# Design review of a nanobody against a GIY-YIG domain-containing protein

Target, a GIY-YIG domain-containing protein from Pseudomonadota: MAFWTYMLKCADGHFYVGHSDNLEARVAAHQSGTIGGYTHCRRPVVLVWSEYFSKREEAIAAERQIKGWSRAKKRALIDGDWGLISRLARSRS

Starting nanobody, numbered sequentially along its chain: QVQLVESGGGLVQAGGSLRLSCAASGSDISYRSVGWYRQAPGKQRELVAAITSQGIIRYADSVKGRFTLSRDNAKNTVYLQMNSLKPEDTAVYYCNVFLFDNYWGQGTQVTVSS

Modelled complex:
């Protein structure tokens, strides 16, 4: 069964990170406003990054990890920054 | 629990070739962002090749044209084909799946002699 960790760019320029077992439905729910909380008042939202996982626990762990990242690290992830990926290898412990 | 097992290392003469394998168990790593790294004695671990979840492959400048990353989703395995090996490529090679809680295997030793 597939799980996803994803990142939305909100109208105010901030990022939202979540997980789901149905990425398309979850993103549509954020966009339509049927999900309350952080994204509701910050629509429109745009899916800017996602990653597949084979287990829910892995997607949840990835969500927690990325939520703790600075805005600069989140932007670098979206842009696919090779330098960031290399620096992450050095500081992953 | 995810386990990553690197294999395919060994002793090879300069100019030779090796193919490294990274076999995953406990998780499906198909379509995941996966990197090959190496660490020589006394040096920091460095990224030598990566494939992103969108299928973009990138290489460190020091290995471009010589190393090729590929994957076989049916075998849950990622490969690093290393051609035209140089003594400077001597290191322990590791694979790692991006966003897996810093899990690193034992690696596989590659030694390139003159």
């Amino acid at each position: 069964m597939a799980f996803w960790t994803y990142m939305l760019k909100c109208a105010d320029g901030h990022f939202y990170v979540g997980h789901s077992d149905n990425l398309e439905a979850r993103v549509a729910a954020h966009q339509s406003g049927t999900i309350g909380g952080y994204t509701h008042c910050r629509r429109p939202v745009v899916l800017v990054w996602s990653e597949y996982f084979s287990k829910r626990e892995e997607a949840i762990a990835a969500e927690r990890q990325i939520k703790g990242w600075s805005r600069a690290k989140k932007r670098a992830l979206i842009d696919g920054d090779w330098g960031l990926i290399s620096r992450l290898a050095r500081s992953r412990s | 629990q995810v386990q990553l097992v690197e294999s395919g290392g060994g002793l090879v003469q300069a100019g030779g070739s090796l193919r490294l394998s990274c076999a995953a168990s406990g998780s499906d790593i198909s379509y995941r962002s996966v990197g090959w790294y190496r660490q020589a004695p006394g040096k920091q671990r460095e990224l030598v090749a990566a494939i992103t979840s969108q299928g973009i492959i990138r290489y460190a400048d020091s290995v471009k044209g010589r190393f090729t990353l590929s994957r076989d989703n049916a075998k849950n395995t990622v490969y690093l084909q290393m051609n035209s090996l140089k003594p400077e490529d001597t290191a322990v090679y590791y694979c790692n799946v991006f966003l897996f809680d810093n899990y690193w295997g034992q690696g596989t030793q590659v030694t390139v002699s003159s």

All structures and effects on binding were computed, and none was measured by experiment.

1. N96Y, in the binder's CDR3, was best thought of as a neutral change for predicted binding. Neither asparagine nor tyrosine kept a steady contact with the target, so the added ring apparently found nothing to rest against. The starting design was retained.

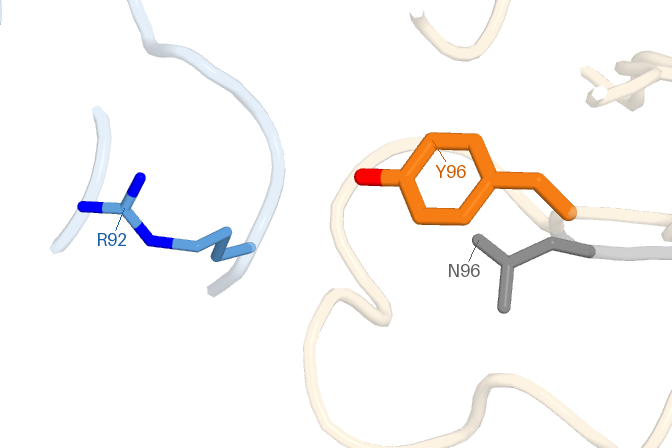
N96Y near target R92, with the old side chain in gray, the new one in orange and the target residue in blue. The close-ups each come from a single predicted structure, whose polar contacts are dashed; a bond that most other predictions lack is treated as absent in the text.

2. With R32L in CDR1, predicted binding weakened sharply. The arginine had lain against target E51 and F53, formed a salt bridge with E51 and hydrogen-bonded to the backbone of target Y52. The mutant could not be placed reliably on the target. Leucine offers neither a charge nor a side-chain hydrogen bond, which suggested that hydrophobic contact alone was insufficient here.

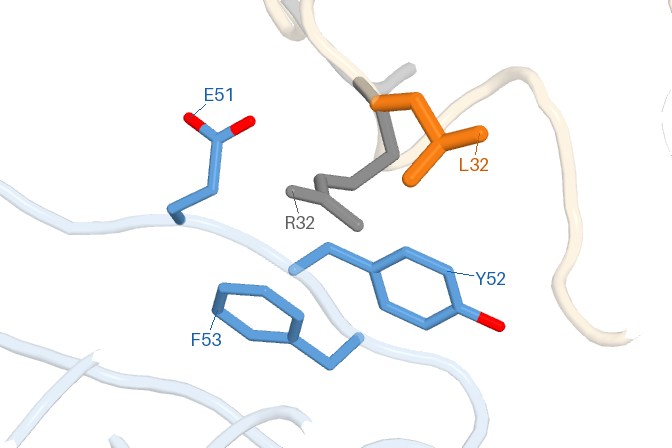
R32L laid onto the earlier design's pose, beside target E51, Y52 and F53.

3. V97T in CDR3 left the binder's modelled hold on the target as it was. Neither of these similarly shaped side chains engaged the target consistently. Elsewhere, binder L99 gained contact with target F53, while binder G26 lost its backbone hydrogen bond to target K55. The change was not kept.

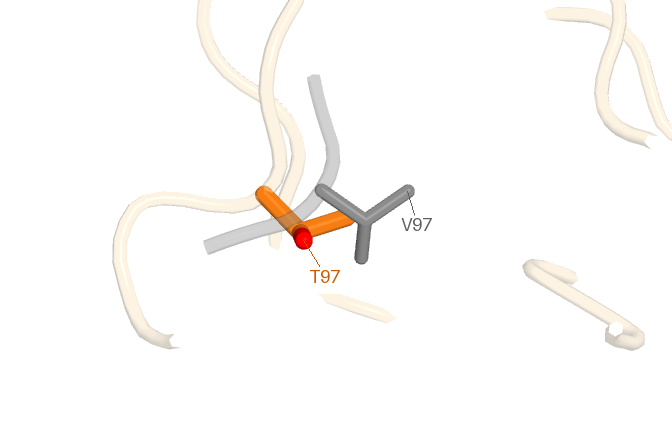
V97T, with no target residue close enough to be drawn.

4. In the computed complex, the CDR2 mutant R58G/Y59E bound less favorably than the starting design. Binder R58 had rested against target W82, which binder Y59 only grazed, and the mutant had no dependable binding orientation. Removing the long arginine side chain or adding a negative charge could have been responsible, but the two changes were not tested separately.

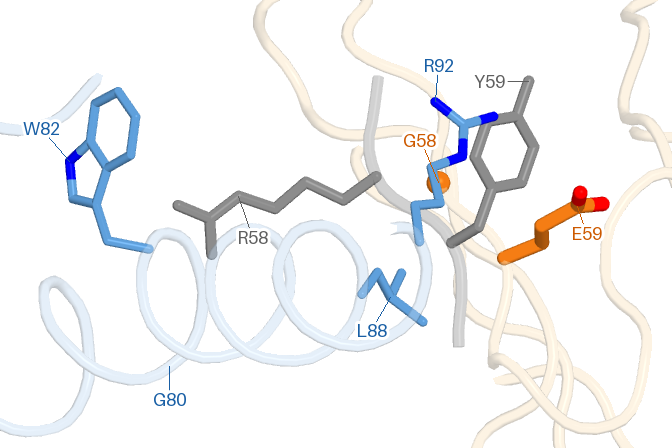
R58G/Y59E with target G80, W82, L88 and R92.

5. The R58K/F98I mutant was predicted to bind about as tightly as the starting design. At binder position 58, lysine traded contact with target W82 for a hydrogen bond to the backbone of target D79. In CDR3, F98 had touched target W69, L77 and L88, whereas isoleucine touched L77 and W82. Binder F100 also reached target A62, and binder G26 lost its bond to target K55. These exchanges may have balanced out, and neither change was kept.

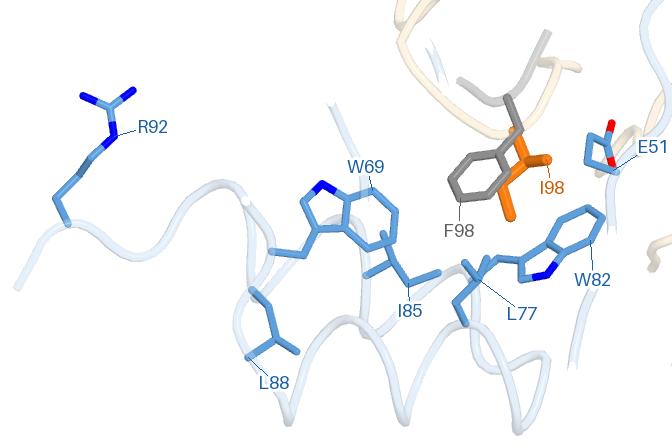
F98I among target residues including W69, L77, W82 and L88.

6. Engineered into the starting design, L99E greatly loosened predicted binding. This CDR3 leucine had nestled among target W49, A62, I66 and W69, and the mutant yielded no trustworthy complex. A carboxylate is costly to bury among nonpolar side chains, which probably explained the loss.

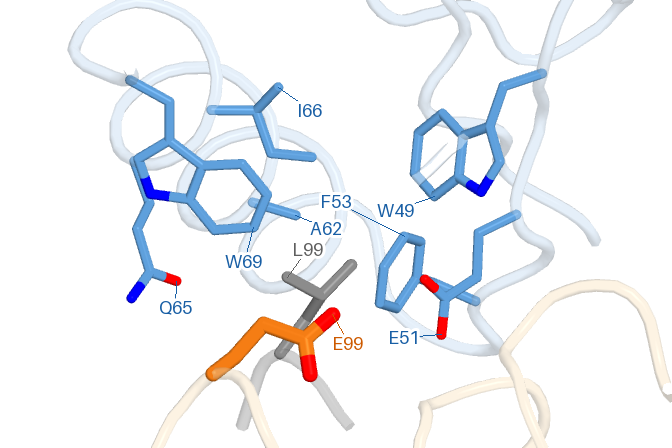
L99E among target residues including W49, A62, I66 and W69.

7. G26D/S33D in CDR1 amounted to a large downgrade in expected binding. Binder G26 and S33 had made backbone hydrogen bonds to target K55 and E51, respectively, and the mutant's placement was uncertain. An aspartate at 33 might have repelled target E51, or position 26 might have needed glycine's flexibility, but neither could be singled out.

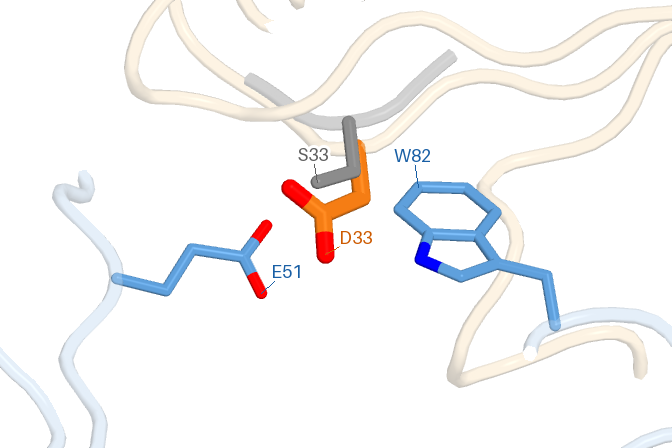
S33D beside target E51 and W82.

8. With S27T in CDR1, computed binding weakened. The serine had hydrogen-bonded to E58 on a target helix, and the mutant did not settle into a reliable position. Threonine retains the hydroxyl, so its extra methyl group may have crowded the site or altered the loop's preferred shape.

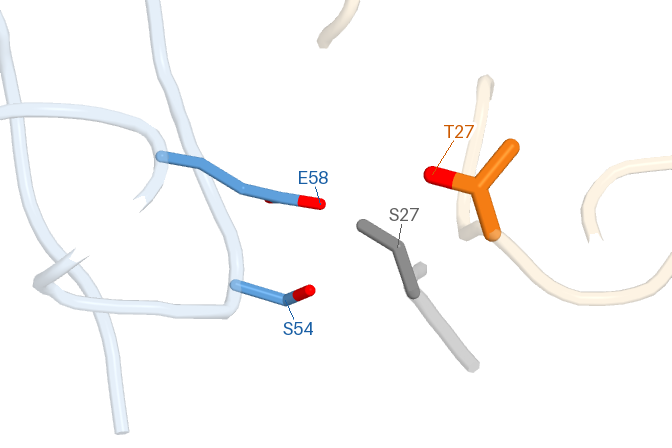
S27T beside target S54 and E58.

9. I56T/F100P left the binder's predicted hold tighter than that of the starting design. Position 56, in CDR2, had no lasting target contact before or after. In CDR3, proline kept the phenylalanine's contacts with target F53 and E58 and added A61 and A62, suggesting that its compact ring fitted closely against the helix. Binder S53 moved its hydrogen bond from target E51 to the backbone of target S50, while binder N96 and L99 gained contact with target A89 and F53, respectively. This mutant alone could not divide the credit, and both changes were carried forward.

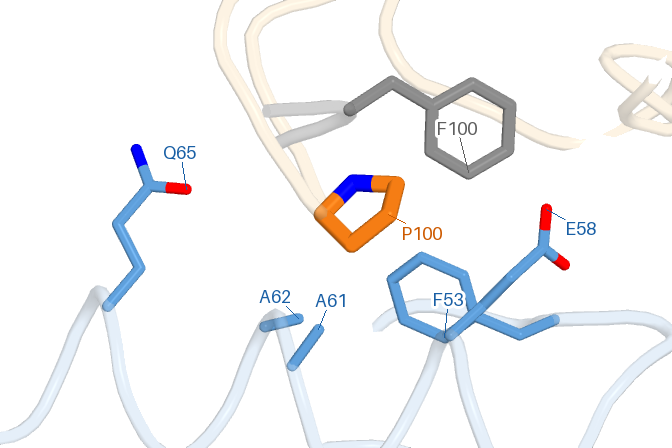
F100P with target F53, E58, A61, A62 and Q65.

10. In the modelled complex, G26P/S27R bound far less favorably than the best design so far. Binder R27 formed a salt bridge with target E58, but P26, which has no backbone NH, did not keep the glycine's bond to target K55. Binder R32 stopped packing against target E51, and binder Y37 and N96 left target A89. New contacts with target S50, Q65 and W82 evidently did not compensate. Either change could have shifted CDR1.

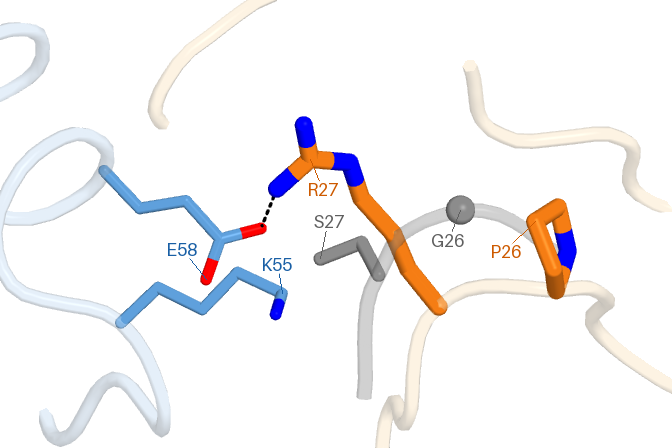
G26P/S27R beside target K55 and E58.

11. The D101G mutant was predicted to bind more tightly than the best design so far. This CDR3 aspartate had only brushed target Q65, whereas glycine made a backbone hydrogen bond to it. Removing the side chain plausibly let the main chain turn toward the helix. Binder N96 and N102 lost contacts with target A89, as did binder L99 with target F53. D101G was carried forward alongside I56T/F100P.

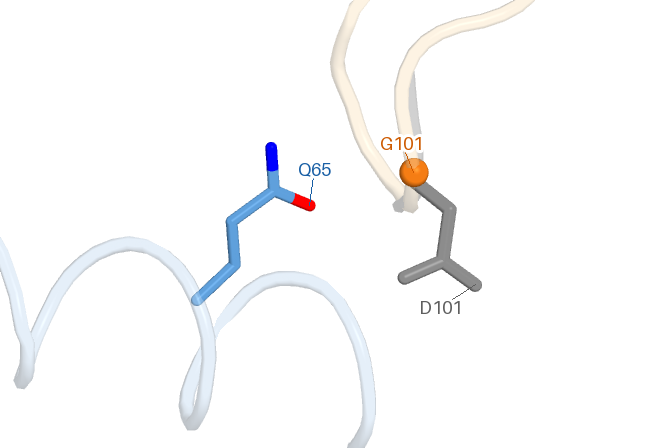
D101G beside target Q65.

12. Introduced into the best design so far, L99H severely loosened computed binding. The leucine had contacted target W49, A62, Q65, I66 and W69, and no credible arrangement emerged with histidine. As with glutamate, a polar group seemed poorly suited to this largely hydrophobic patch.

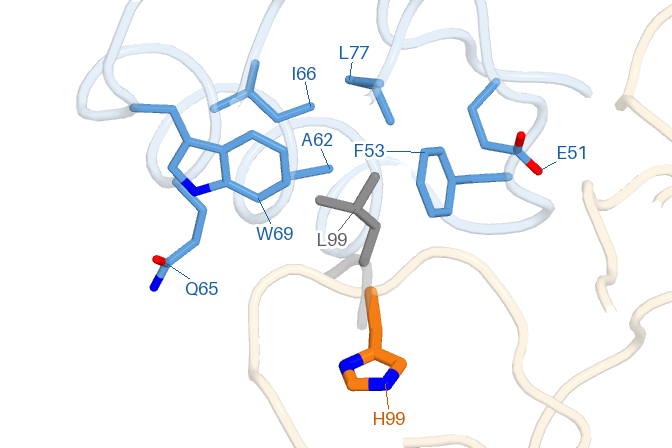
L99H among target residues including A62, Q65, I66 and W69.

13. P100F, which restored the original CDR3 residue, was a large downgrade in predicted binding. The proline had sat against target F53, E58, A61 and A62, and the mutant could not be positioned with confidence. Because binder T56 remained, the result showed that the proline mattered in its own right, at least with G101 beside it.

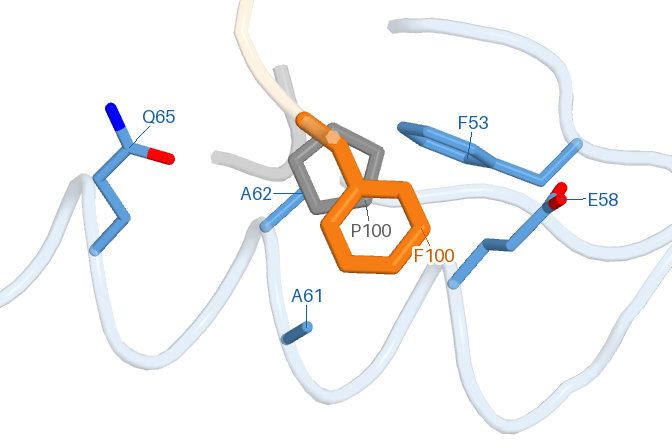
P100F with target F53, E58, A61, A62 and Q65.

14. With S27N/L99F, modelled binding weakened greatly. Binder N27 preserved the hydrogen bond to target E58, and F99 kept the leucine's partners while adding target E51, F53 and L77. Binder S53 gained a hydrogen bond to target E51, but binder R32 lost its salt bridge to that residue, and binder F98 lost target L77. The larger ring may have displaced its neighbors, although a cost from S27N could not be excluded.

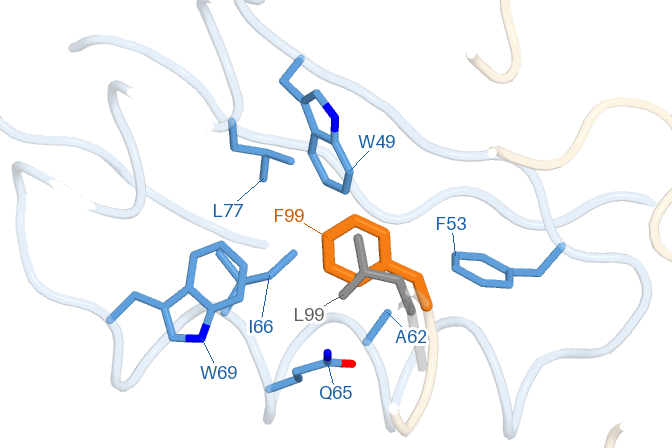
L99F among target residues including W49, F53, I66, W69 and L77.

15. R58Q in CDR2 left the expected hold on the target about where it was. The arginine had lain against target W82 and hydrogen-bonded to the backbone of target G80, while glutamine merely skimmed G80, D81 and W82. The arginine's charge and contacts therefore seemed dispensable, though the change was not kept.

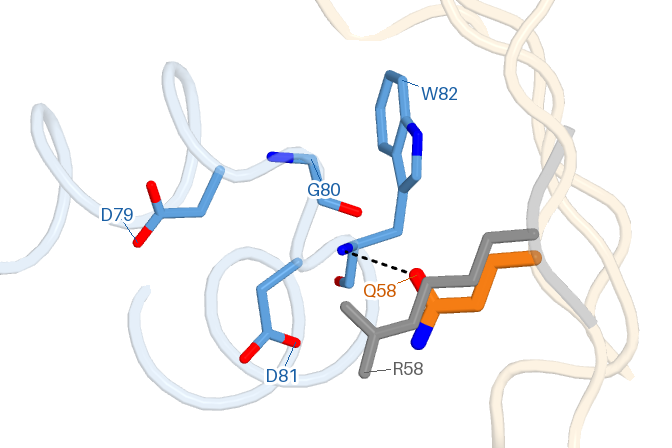
R58Q beside target D79, G80, D81 and W82.

16. In the computed complex, F98P bound far more favorably than the best design so far. Proline kept the backbone hydrogen bond to target Q65 and the contact with target W82, but gave up W69, L77 and I85. Binder S33 and S53 gained hydrogen bonds to target W82 and W49, respectively, and binder T52 met target G80, although binder L99 lost target A62. Proline may have stiffened CDR3 and let the other loops approach. Smaller size alone seemed a weaker explanation, since isoleucine had brought no gain when paired with R58K. F98P was carried forward.

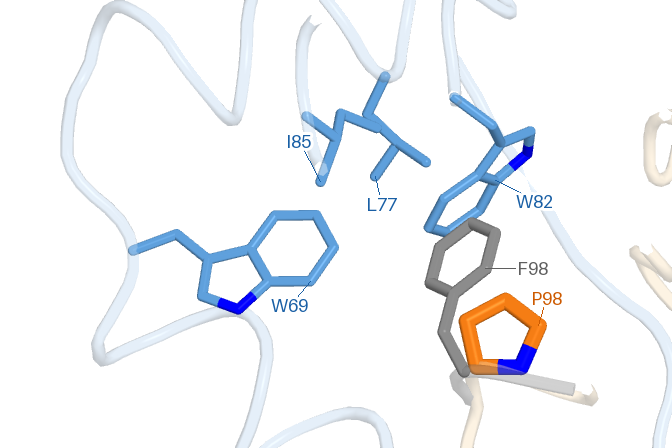
F98P with target W69, L77, W82 and I85.

17. The CDR1 mutant D28Y/S33W was predicted to bind much less tightly than the best design so far. Binder Y28 rested on target S54, which the aspartate had hardly reached. Binder W33 kept the backbone bond to target E51 and touched target L77 and G80, but lacked the serine's side-chain hydrogen bonds to E51 and W82. Binder T52 and L99 also lost target G80 and F53, respectively. Bulk at position 33 was a plausible cause, but it was not isolated from D28Y.

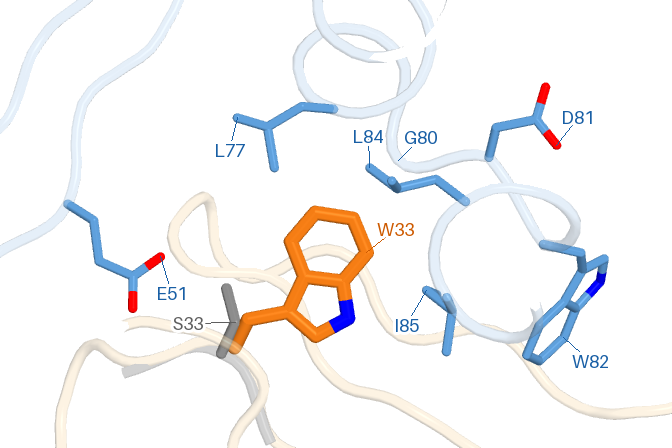
S33W among target residues including E51, L77, G80 and W82.

18. Engineered into the design that now carried P98, P100F greatly loosened predicted binding. Compared with proline, the phenylalanine left target E58 and A61 and reached W49, Q65, I66 and W69, the patch used by binder L99. Binder S27 and R32 lost their bonds to target E58, and binder S33 lost its bond to target W82, while binder S53 gained one to the backbone of target Y52. The large ring appeared to reseat CDR3 at the expense of CDR1.

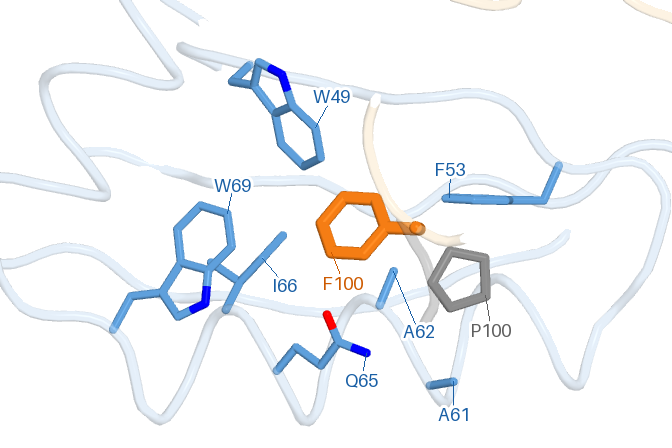
P100F among target residues including W49, F53, Q65, I66 and W69.

The best design overall was mutant 16, which carried I56T/F98P/F100P/D101G and was predicted to bind far better than the start, with a confidently modelled interface.

Final sequence: QVQLVESGGGLVQAGGSLRLSCAASGSDISYRSVGWYRQAPGKQRELVAAITSQGTIRYADSVKGRFTLSRDNAKNTVYLQMNSLKPEDTAVYYCNVPLPGNYWGQGTQVTVSS

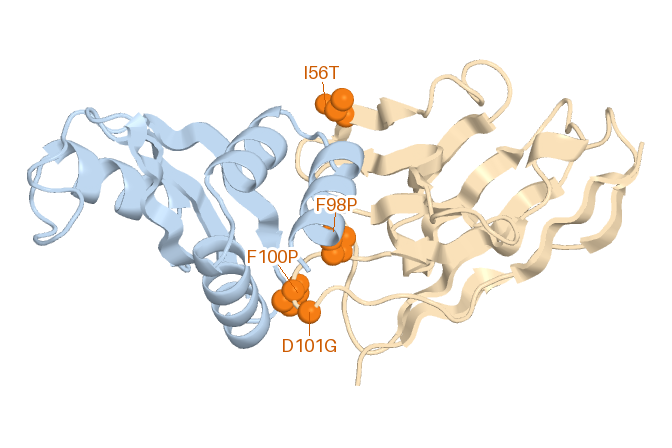
The whole final complex, with the target in pale blue, the binder in pale orange and the side chains that differ from the start as orange spheres.

The predictions favored a compact CDR3 against this target. Binder L99 occupied the hydrophobic patch around target W49, I66 and W69, flanked by P98 on target W82 and P100 on target F53, E58, A61 and A62. The backbones of binder P98 and G101 bonded to target Q65. In CDR1, the favored residues were a positively charged R32 for target E51 and E58 and a small, hydrogen-bonding S27 for E58. Binder G26 and S33 also seemed worth keeping, though they were changed only in paired mutants. Binder positions 58, 96 and 97 tolerated some variation, and the contribution of T56 remained unknown.

The predictions disfavored polar residues at binder position 99, phenylalanine at 100 and loss of the arginine at 32. Less certainly, they disfavored extra bulk at 99 and acidic or large side chains at 33. Added contacts at one position tended not to help when they came at the expense of CDR1's hold on target E51 and E58.